# Designing an antibody Fv against a HicA family toxin

The target is a bacterial type II toxin-antitoxin system HicA family toxin: MSQIAKLLEKLKRKPTPSDIPFSDVDRLLRAYGFVQRQPAGGSSHFTYTHPELTDFILTIARHGGKVKKGYVRKTVEAIERVRELYGGDLE

The starting heavy chain (HC) and light chain (LC), each numbered sequentially, are: VH: QVQLVQSGAEVKKPGSSVKVSCKASGYNFTYSDINWVRQAPGQGLEWMGRILILKSSTDYNGKFKGRVTITADKSTSTAYMELSSLRSEDTAVYYCARLRISLLGFAYWGQGTLVTVSS VL: DIVMTQTPLSLPVTPGEPASISCRSSKSLLYGGSVNLLYWYLQKPGQSPQLLIYQASNRASGVPDRFSGSGSGTDFTLKISRVEAEDVGVYYCAQMYGFPRTFGGGTKVEIK

The two are predicted to dock like this:
Amino acid sequence: MSQIAKLLEKLKRKPTPSDIPFSDVDRLLRAYGFVQRQPAGGSSHFTYTHPELTDFILTIARHGGKVKKGYVRKTVEAIERVRELYGGDLE
Amino acid sequence: QVQLVQSGAEVKKPGSSVKVSCKASGYNFTYSDINWVRQAPGQGLEWMGRILILKSSTDYNGKFKGRVTITADKSTSTAYMELSSLRSEDTAVYYCARLRISLLGFAYWGQGTLVTVSS
Amino acid sequence: DIVMTQTPLSLPVTPGEPASISCRSSKSLLYGGSVNLLYWYLQKPGQSPQLLIYQASNRASGVPDRFSGSGSGTDFTLKISRVEAEDVGVYYCAQMYGFPRTFGGGTKVEIK
Repeated sequence: MSQIAKLLEKLKRKPTPSDIPFSDVDRLLRAYGFVQRQPAGGSSHFTYTHPELTDFILTIARHGGKVKKGYVRKTVEAIERVRELYGGDLE
Repeated sequence: QVQLVQSGAEVKKPGSSVKVSCKASGYNFTYSDINWVRQAPGQGLEWMGRILILKSSTDYNGKFKGRVTITADKSTSTAYMELSSLRSEDTAVYYCARLRISLLGFAYWGQGTLVTVSS
Repeated sequence: DIVMTQTPLSLPVTPGEPASISCRSSKSLLYGGSVNLLYWYLQKPGQSPQLLIYQASNRASGVPDRFSGSGSGTDFTLKISRVEAEDVGVYYCAQMYGFPRTFGGGTKVEIK
């Protein structure tokens, strides 16, 4: 099982984990093809879009380098949308 | 190891059809795409279309619309490209290719299938 | 359709010397303000295409560091710092920004 696959399984656990490093969430989203956009001015909010998910926008707040469980859940939901298209095995 | 293995070369007459297969292994075929790209002798690469396997969603290059049909069989992990009403200019090597989602690019290619259309 | 224009069509090079290939698109390939959906493929003689550079500037796995990609928007460049015999083949740029996916016309690199 790849590092990314292990990370995804961790985020899918119940109850939804909190205190997940933002860098882990970012790495997971990028592994599934999401592109980060960051507003100017060093905002704590980071926006992700995907070329195959028209009009879909995911916003993740970073708090102390971590991501709260509500955003962890949204991250998993976004990745599952991509996996239903062509998310197959990661390398 | 991701592999895409295509069917063998074919010789066809104008007006007939050809169906090329692409058998996938080493990954979850159902949660993936298959793209078809052709290359006429001495020419460049031309994208023909793709299928998203899970829901059988297709997108075709309008140049081929009406003549190309892309399908897949999940039980055999095999995609197919059928090109109808063949003409001599359809003589080409036909490749299948799979997108690697983390790169959003064609990271995996079949070996190619030569289709020769001659009278 | 997004038109991809490559120059030169043919590029004879002396081993050990640099090579540079240009690719222009008829539309900006910058997705989401941060990622250029521009790709470089190499097709060696008798082989299938292989991914060389993804998203304008990132080397695919196993690609030597003598290959580099640069550019943004509509203008892109592939550079080979020191051409080797194994680099012979036809180089294609391609866009994944829109449908249909389109390729440049190719640049044939030959050792002279």

All structures and binding outcomes here are computed predictions, not assay results.

## LC V35P

LC V35 packs against the target's own V35. What happens with proline here?

Result: Predicted affinity decreases sharply from the starting design, which remains the template. Proline keeps the contact, so its constrained backbone may be what suits this loop poorly.

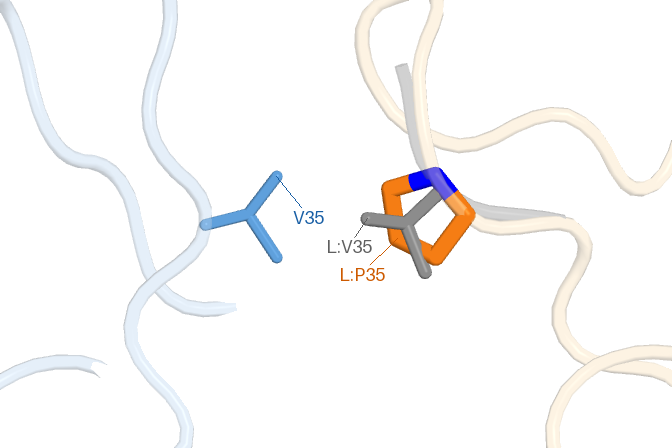
LC V35P beside target V35, with the old side chain gray, the new one orange and target residues blue. The close-ups each come from a single predicted structure, whose polar contacts are dashed; the discussion ignores those that don't recur across predictions.

## HC Y27W/Y108F

HC Y27 grazes target D89, while HC Y108 packs against and hydrogen-bonds to target E91. How do different aromatic rings fare?

Result: The candidate underperforms the template in silico. Tryptophan only brushes target L90 and E91, and phenylalanine makes no lasting contact. The missing hydroxyl may matter, though neither change is tested alone.

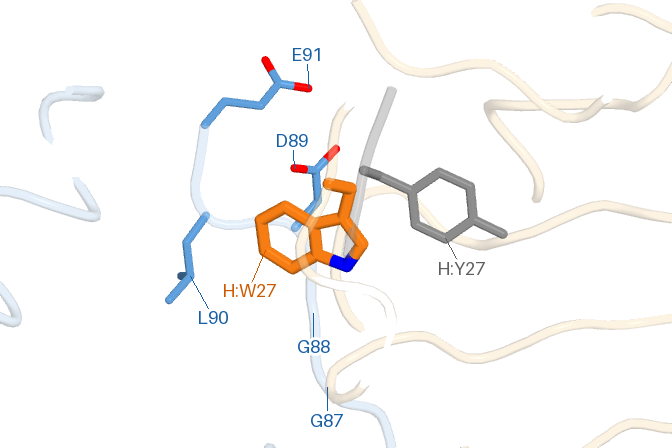
HC Y27W with target G87 through E91.

## HC R100N and LC Y31E

HC R100 lies against target E91 and bonds to its backbone. LC Y31 packs on target V35, T49, H50 and P51, hydrogen-bonding to T49 and the H50 backbone. What do asparagine and glutamate do?

Result: This is a poorer predicted binder. Asparagine hardly reaches E91; glutamate retains V35 packing and the T49 bond but loses H50 and P51. Reduced coverage at either site could be responsible.

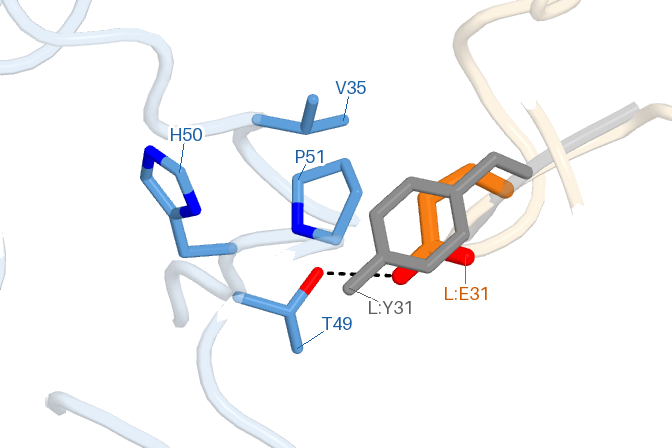
LC Y31E with target V35, T49, H50 and P51.

## HC Y27H

HC Y27, in the first heavy-chain binding loop, has only glancing contact with target D89. Does histidine make a difference?

Result: Predicted affinity increases, and this candidate becomes the template. Histidine merely skims target G88 and D89, but HC R98 now packs against D89. The smaller ring may help indirectly, by letting its neighbors settle.

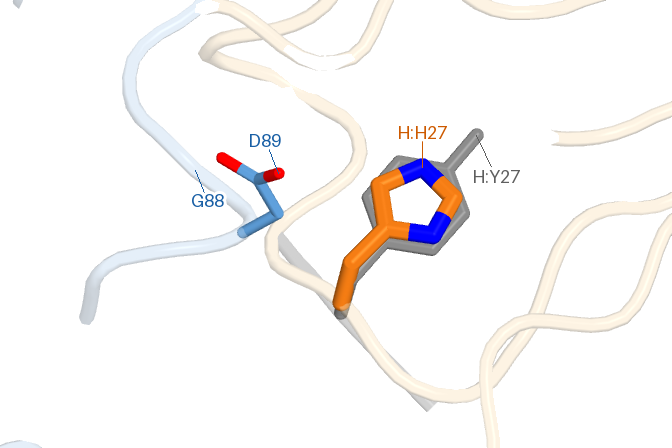
HC Y27H near target G88 and D89.

## HC Y31E/K55H

HC Y31 packs on target E84 and makes backbone hydrogen bonds with G87 and G88. HC K55 grazes E84. How does this shift toward negative charge play out?

Result: The candidate scores far below the template. Glutamate gains a salt bridge to target R83 but loses E84 packing and the G88 bond, while histidine stays peripheral. HC R98 also stops packing on D89. An acid may sit poorly so near E84.

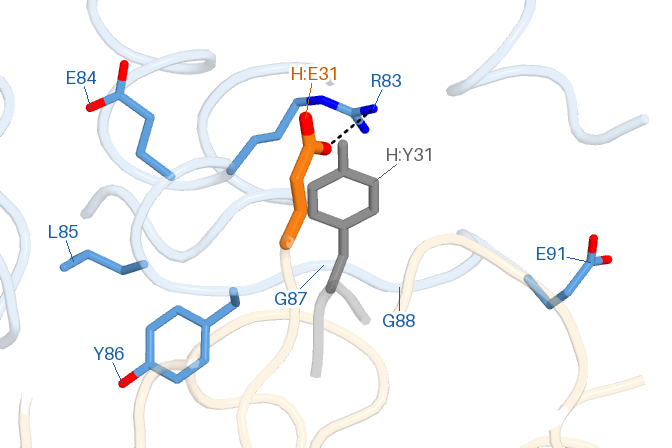
HC Y31E with target R83 through G88 and E91.

## HC D33E/R98F

HC D33 lightly touches target L85 and Y86, and HC R98 forms a salt bridge with target D89. What follows from a longer acid and an aromatic replacement?

Result: By the model, binding becomes less likely. Glutamate approaches the like charge of target E52, and phenylalanine finds no steady partner. Repulsion and the lost bridge are both plausible costs.

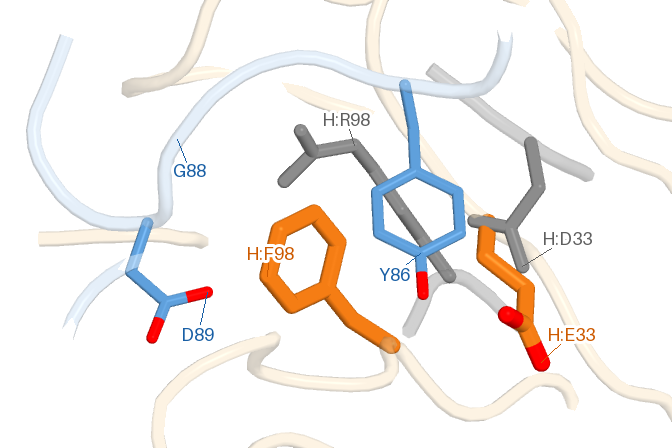
HC D33E/R98F with target Y86, G88 and D89.

## HC N28M and LC Y31F

HC N28 rests against target G88. LC Y31 combines ring packing with hydrogen bonds to target T49 and H50. How do nonpolar replacements compare?

Result: The pair underperforms badly in silico. Methionine makes no stable contact, and phenylalanine preserves the packing without the hydrogen bonds. HC R98 and I101 also lose packing on target D89 and L90, respectively. Either change could contribute.

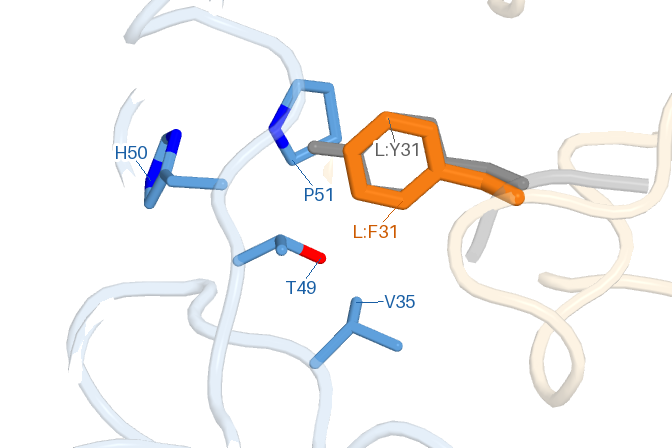
LC Y31F with target V35, T49, H50 and P51.

## HC Y31N and LC G32Q

HC Y31 contacts target E84, G87 and G88, while LC G32 scarcely touches target R37. What is the effect of an amide at each position?

Result: This better predicted binder becomes the template, carrying both changes forward. Asparagine packs on E84 and bonds to its backbone. Glutamine packs against and hydrogen-bonds to target R37 and T49, where glycine offers no side chain. These polar contacts probably outweigh some lost packing by HC N28 and LC Y31, though the credit cannot be divided.

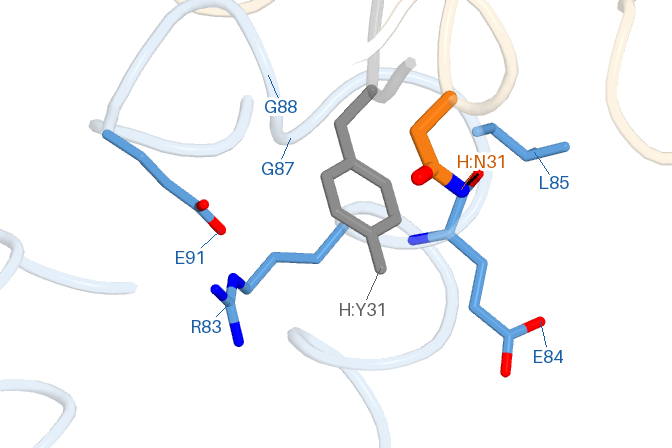
HC Y31N with target R83, E84, L85, G87, G88 and E91.

## HC S102F

HC S102, in the third heavy-chain binding loop, brushes target A31 and L90. What does a large ring do here?

Result: Predicted affinity decreases steeply. Phenylalanine packs on target P51 and Y86, but HC D33 and R50 lose their contacts with Y86, and HC I101 leaves target V82. The added bulk seems to disturb the existing fit.

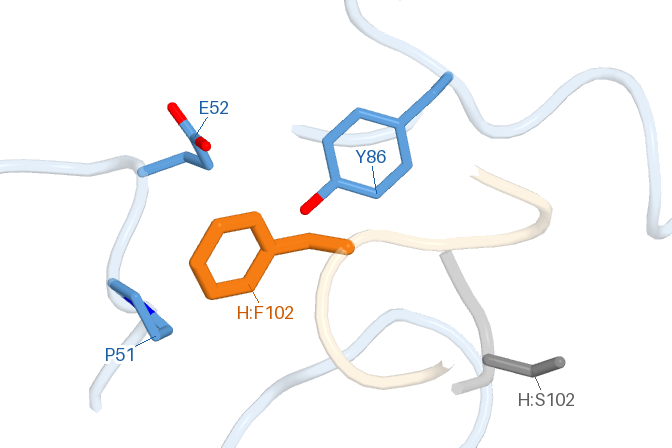
HC S102F with target P51, E52 and Y86, the old binder overlaid on the new pose.

## HC Y108R

In the current template, HC Y108 only grazes target D89. How does a positive charge fare near this acid?

Result: The model makes this candidate much less likely to bind. Arginine forms no steady target contact, while HC N31 loses its bond to target E84, and HC D33 and R50 lose hold of Y86. Tyrosine may support the loop's shape.

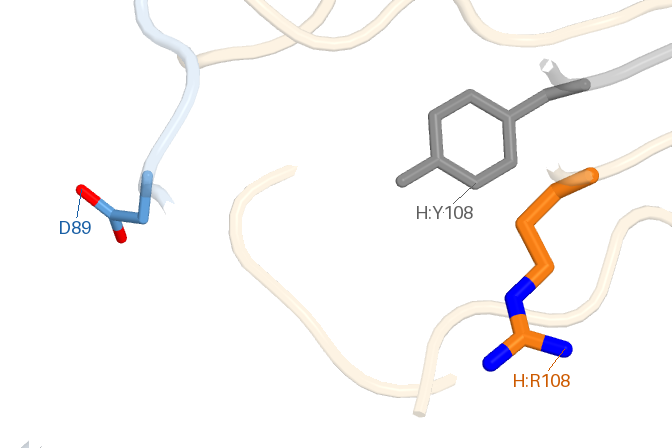
HC Y108R with target D89.

## HC N31K and LC Y31F

HC N31 bonds to the backbone of target E84. LC Y31 packs on target V35 and P51 and bonds to T49 and H50. What happens with lysine and phenylalanine?

Result: The combination scores far below the template. Both residues still pack, but their hydrogen bonds disappear, and lysine sits near the positive target R83. Together with the earlier glutamate, this suggests HC position 31 prefers a neutral residue, although both candidates contain another change.

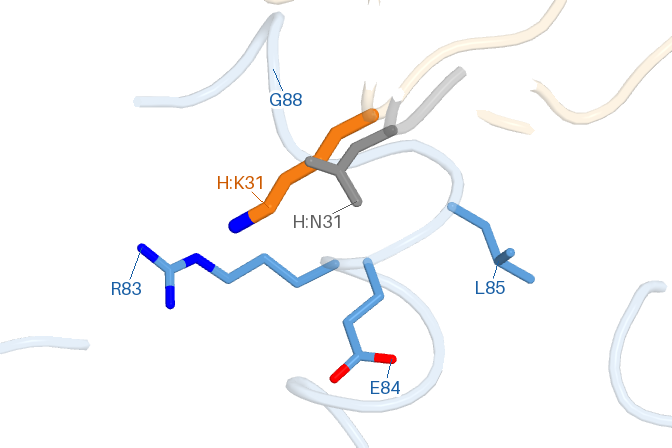
HC N31K with target R83, E84, L85 and G88.

## HC R50K/L54P

HC R50 forms a salt bridge with target E52 and a hydrogen bond with Y86. HC L54 packs on target E84. How do lysine and proline affect this second heavy-chain binding loop?

Result: The candidate outperforms the template in silico and replaces it, with both changes. Lysine preserves arginine's interactions. Proline packs on target L85, now joined by HC L52 and K55. Better coverage of this hydrophobic residue is a likely explanation, but neither change is isolated.

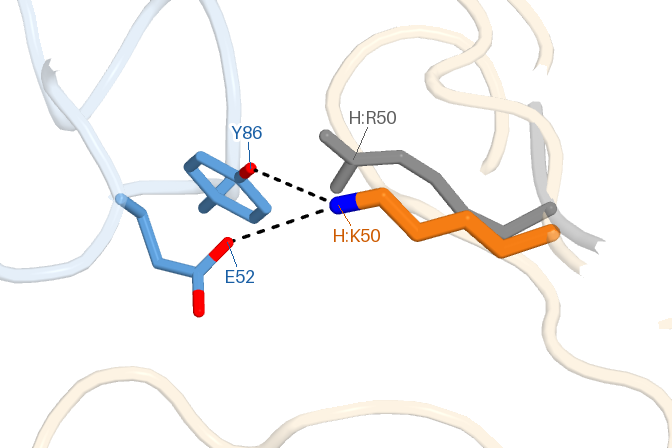
HC R50K with target E52 and Y86.

## HC R100T and LC Y31F

HC R100 packs on target E91 and forms a salt bridge with it. LC Y31 contacts target V35 and P51 and bonds to T49. What comes of removing the charge and the ring's hydroxyl?

Result: Predicted affinity decreases. Threonine has no steady contact, and phenylalanine packs without bonding to T49. HC K50 also loses its links to E52 and Y86. New contacts from HC R98 and S102 to target D89 apparently do not compensate.

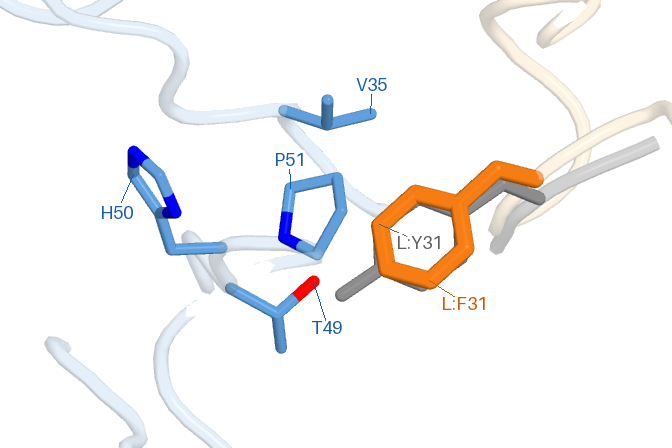
LC Y31F with target V35, T49, H50 and P51.

## HC L104Y and LC V35I

HC L104 packs on target G33 and P51, and LC V35 on target V35. Does extra size matter?

Result: Predicted affinity is about unchanged, so the template stays. Isoleucine keeps valine's contact. Tyrosine trades G33 for packing and a hydrogen bond with target E52, while HC K50 loses its Y86 bond and HC I101 its V82 contact. Gains and losses may cancel.

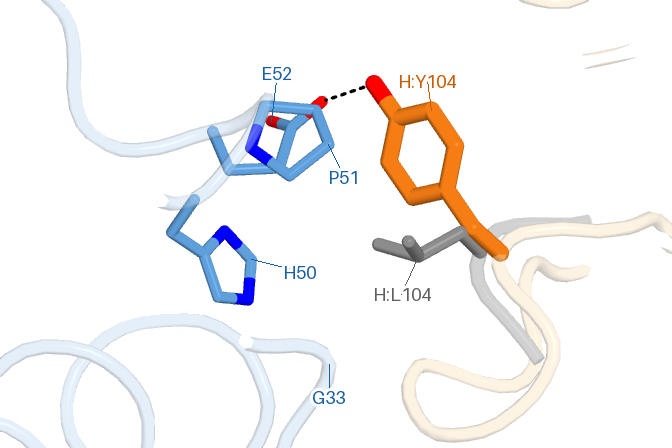
HC L104Y with target G33, H50, P51 and E52.

## HC I101T and LC Y31T

HC I101 nestles among target Y32, H50, V82 and Y86, while LC Y31 meets target V35, T49 and P51. How does threonine serve at both sites?

Result: This is a far poorer predicted binder, and the model cannot place it reliably. New contacts are therefore unknown, but smaller, polar side chains would plausibly leave hydrophobic surfaces uncovered.

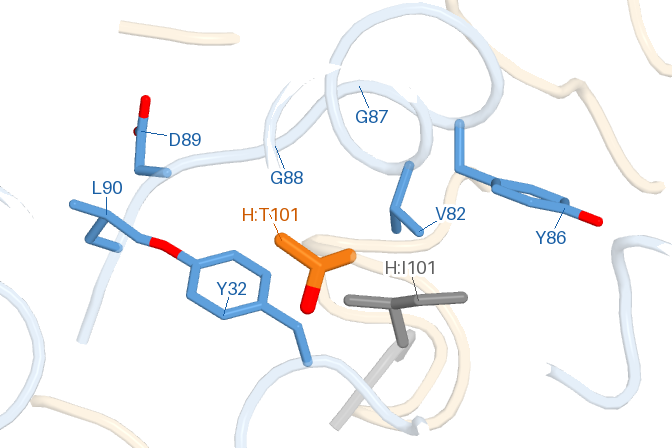
HC I101T with target Y32, V82 and Y86 through L90.

## HC N31S and LC S34T

HC N31 packs on target E84 and bonds to the E84 and G87 backbones. LC S34 bonds to the backbone of target Q36 and Q38. What do these polar swaps do?

Result: The candidate scores roughly level with the template and is not adopted. Serine keeps the hydrogen bonds without the packing; threonine keeps the Q36 bond and packs on Q38. HC R100 loses its E91 bridge. Similar small polar residues appear tolerated at both positions.

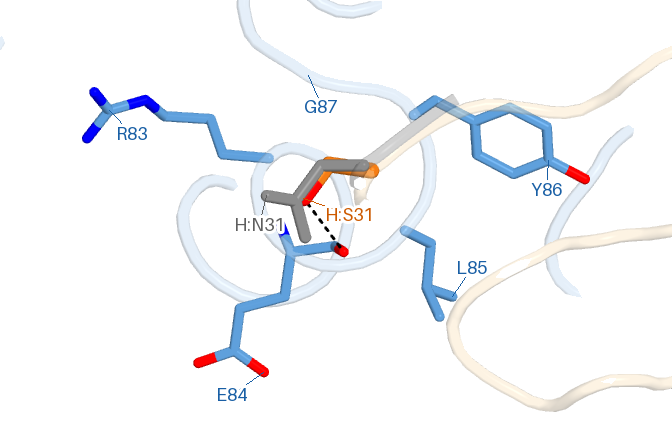
HC N31S with target R83 through G87.

## HC K50Q and LC L37E

HC K50 engages target E52 and Y86, and LC L37 packs on target P51. What is the effect of neutralizing the first and making the second acidic?

Result: The model finds binding much less likely and offers no dependable pose. Glutamine cannot form the salt bridge, and glutamate would bring a charge against nonpolar P51, next to acidic E52. Either could explain the drop.

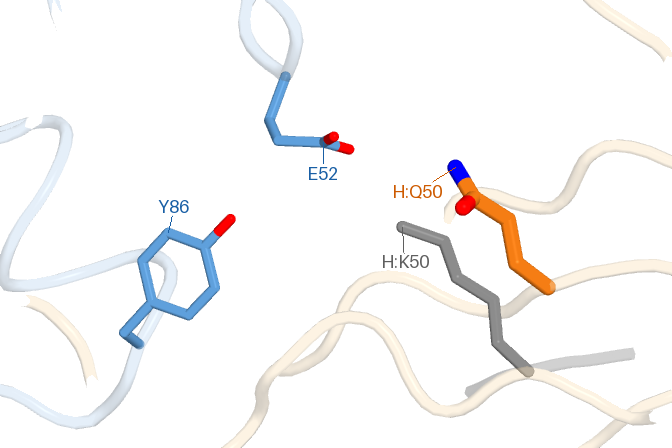
HC K50Q with target E52 and Y86.

## HC I101S

HC I101 packs against target Y32, H50, V82 and Y86. What happens when serine is the only change?

Result: Predicted affinity falls sharply, and the complex cannot be modelled with confidence. This change alone suffices, supporting the inference that isoleucine is a hydrophobic anchor.

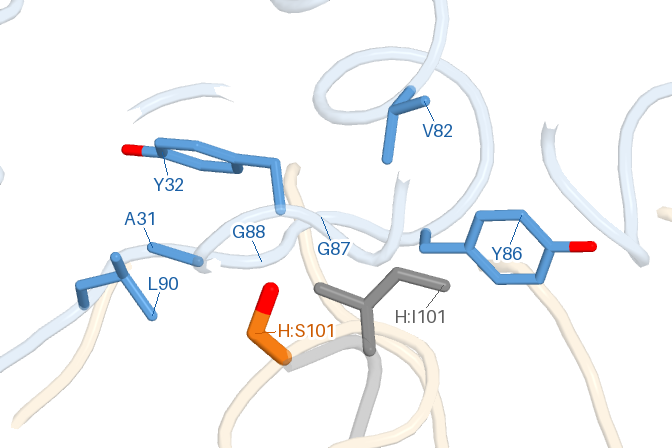
HC I101S with target A31, Y32, V82, Y86, G87, G88 and L90.

## The overall best design

The best design carries HC Y27H/Y31N/R50K/L54P and LC G32Q. It is a far better predicted binder than the start, with a confidently modelled interface.

Its sequence is: VH: QVQLVQSGAEVKKPGSSVKVSCKASGHNFTNSDINWVRQAPGQGLEWMGKILIPKSSTDYNGKFKGRVTITADKSTSTAYMELSSLRSEDTAVYYCARLRISLLGFAYWGQGTLVTVSS VL: DIVMTQTPLSLPVTPGEPASISCRSSKSLLYQGSVNLLYWYLQKPGQSPQLLIYQASNRASGVPDRFSGSGSGTDFTLKISRVEAEDVGVYYCAQMYGFPRTFGGGTKVEIK

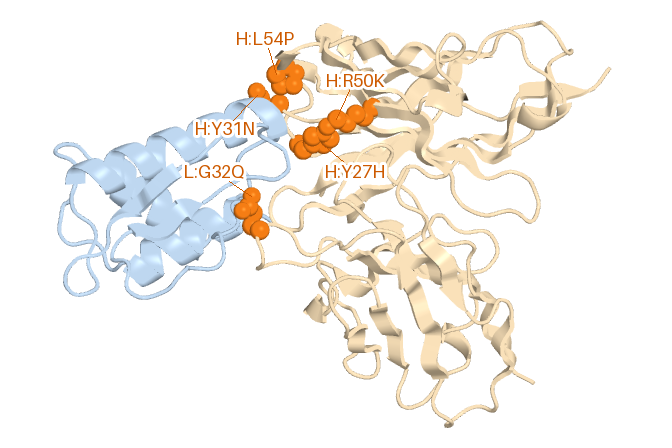
The final complex, with the target pale blue, the binder pale orange and side chains differing from the start as orange spheres.

## What this target wants from a binder

The predictions favor a hydrophobic center: isoleucine at HC 101 against target Y32, H50, V82 and Y86, with HC L52, P54 and L99 covering L85 and Y86, and HC L104 and LC L37 covering P51. Around it, they favor positive residues facing target acids: HC K50 and LC R101 at E52, and HC R100 at E91.

The preferred rim is neutral and able to hydrogen-bond: asparagine or serine at HC 31 for the target's E84 backbone, tyrosine at LC 31 and glutamine at LC 32 for target T49, and serine or threonine at LC 34 for the Q36 backbone. Histidine at HC 27 appears to help indirectly.

Single changes argue against serine at HC 101, phenylalanine at HC 102, arginine at HC 108 and proline at LC 35. Less certainly, paired changes argue against charge at HC 31, acids crowding target E52, and removing the LC Y31 hydroxyl or the positive charges at HC 50, 98 and 100.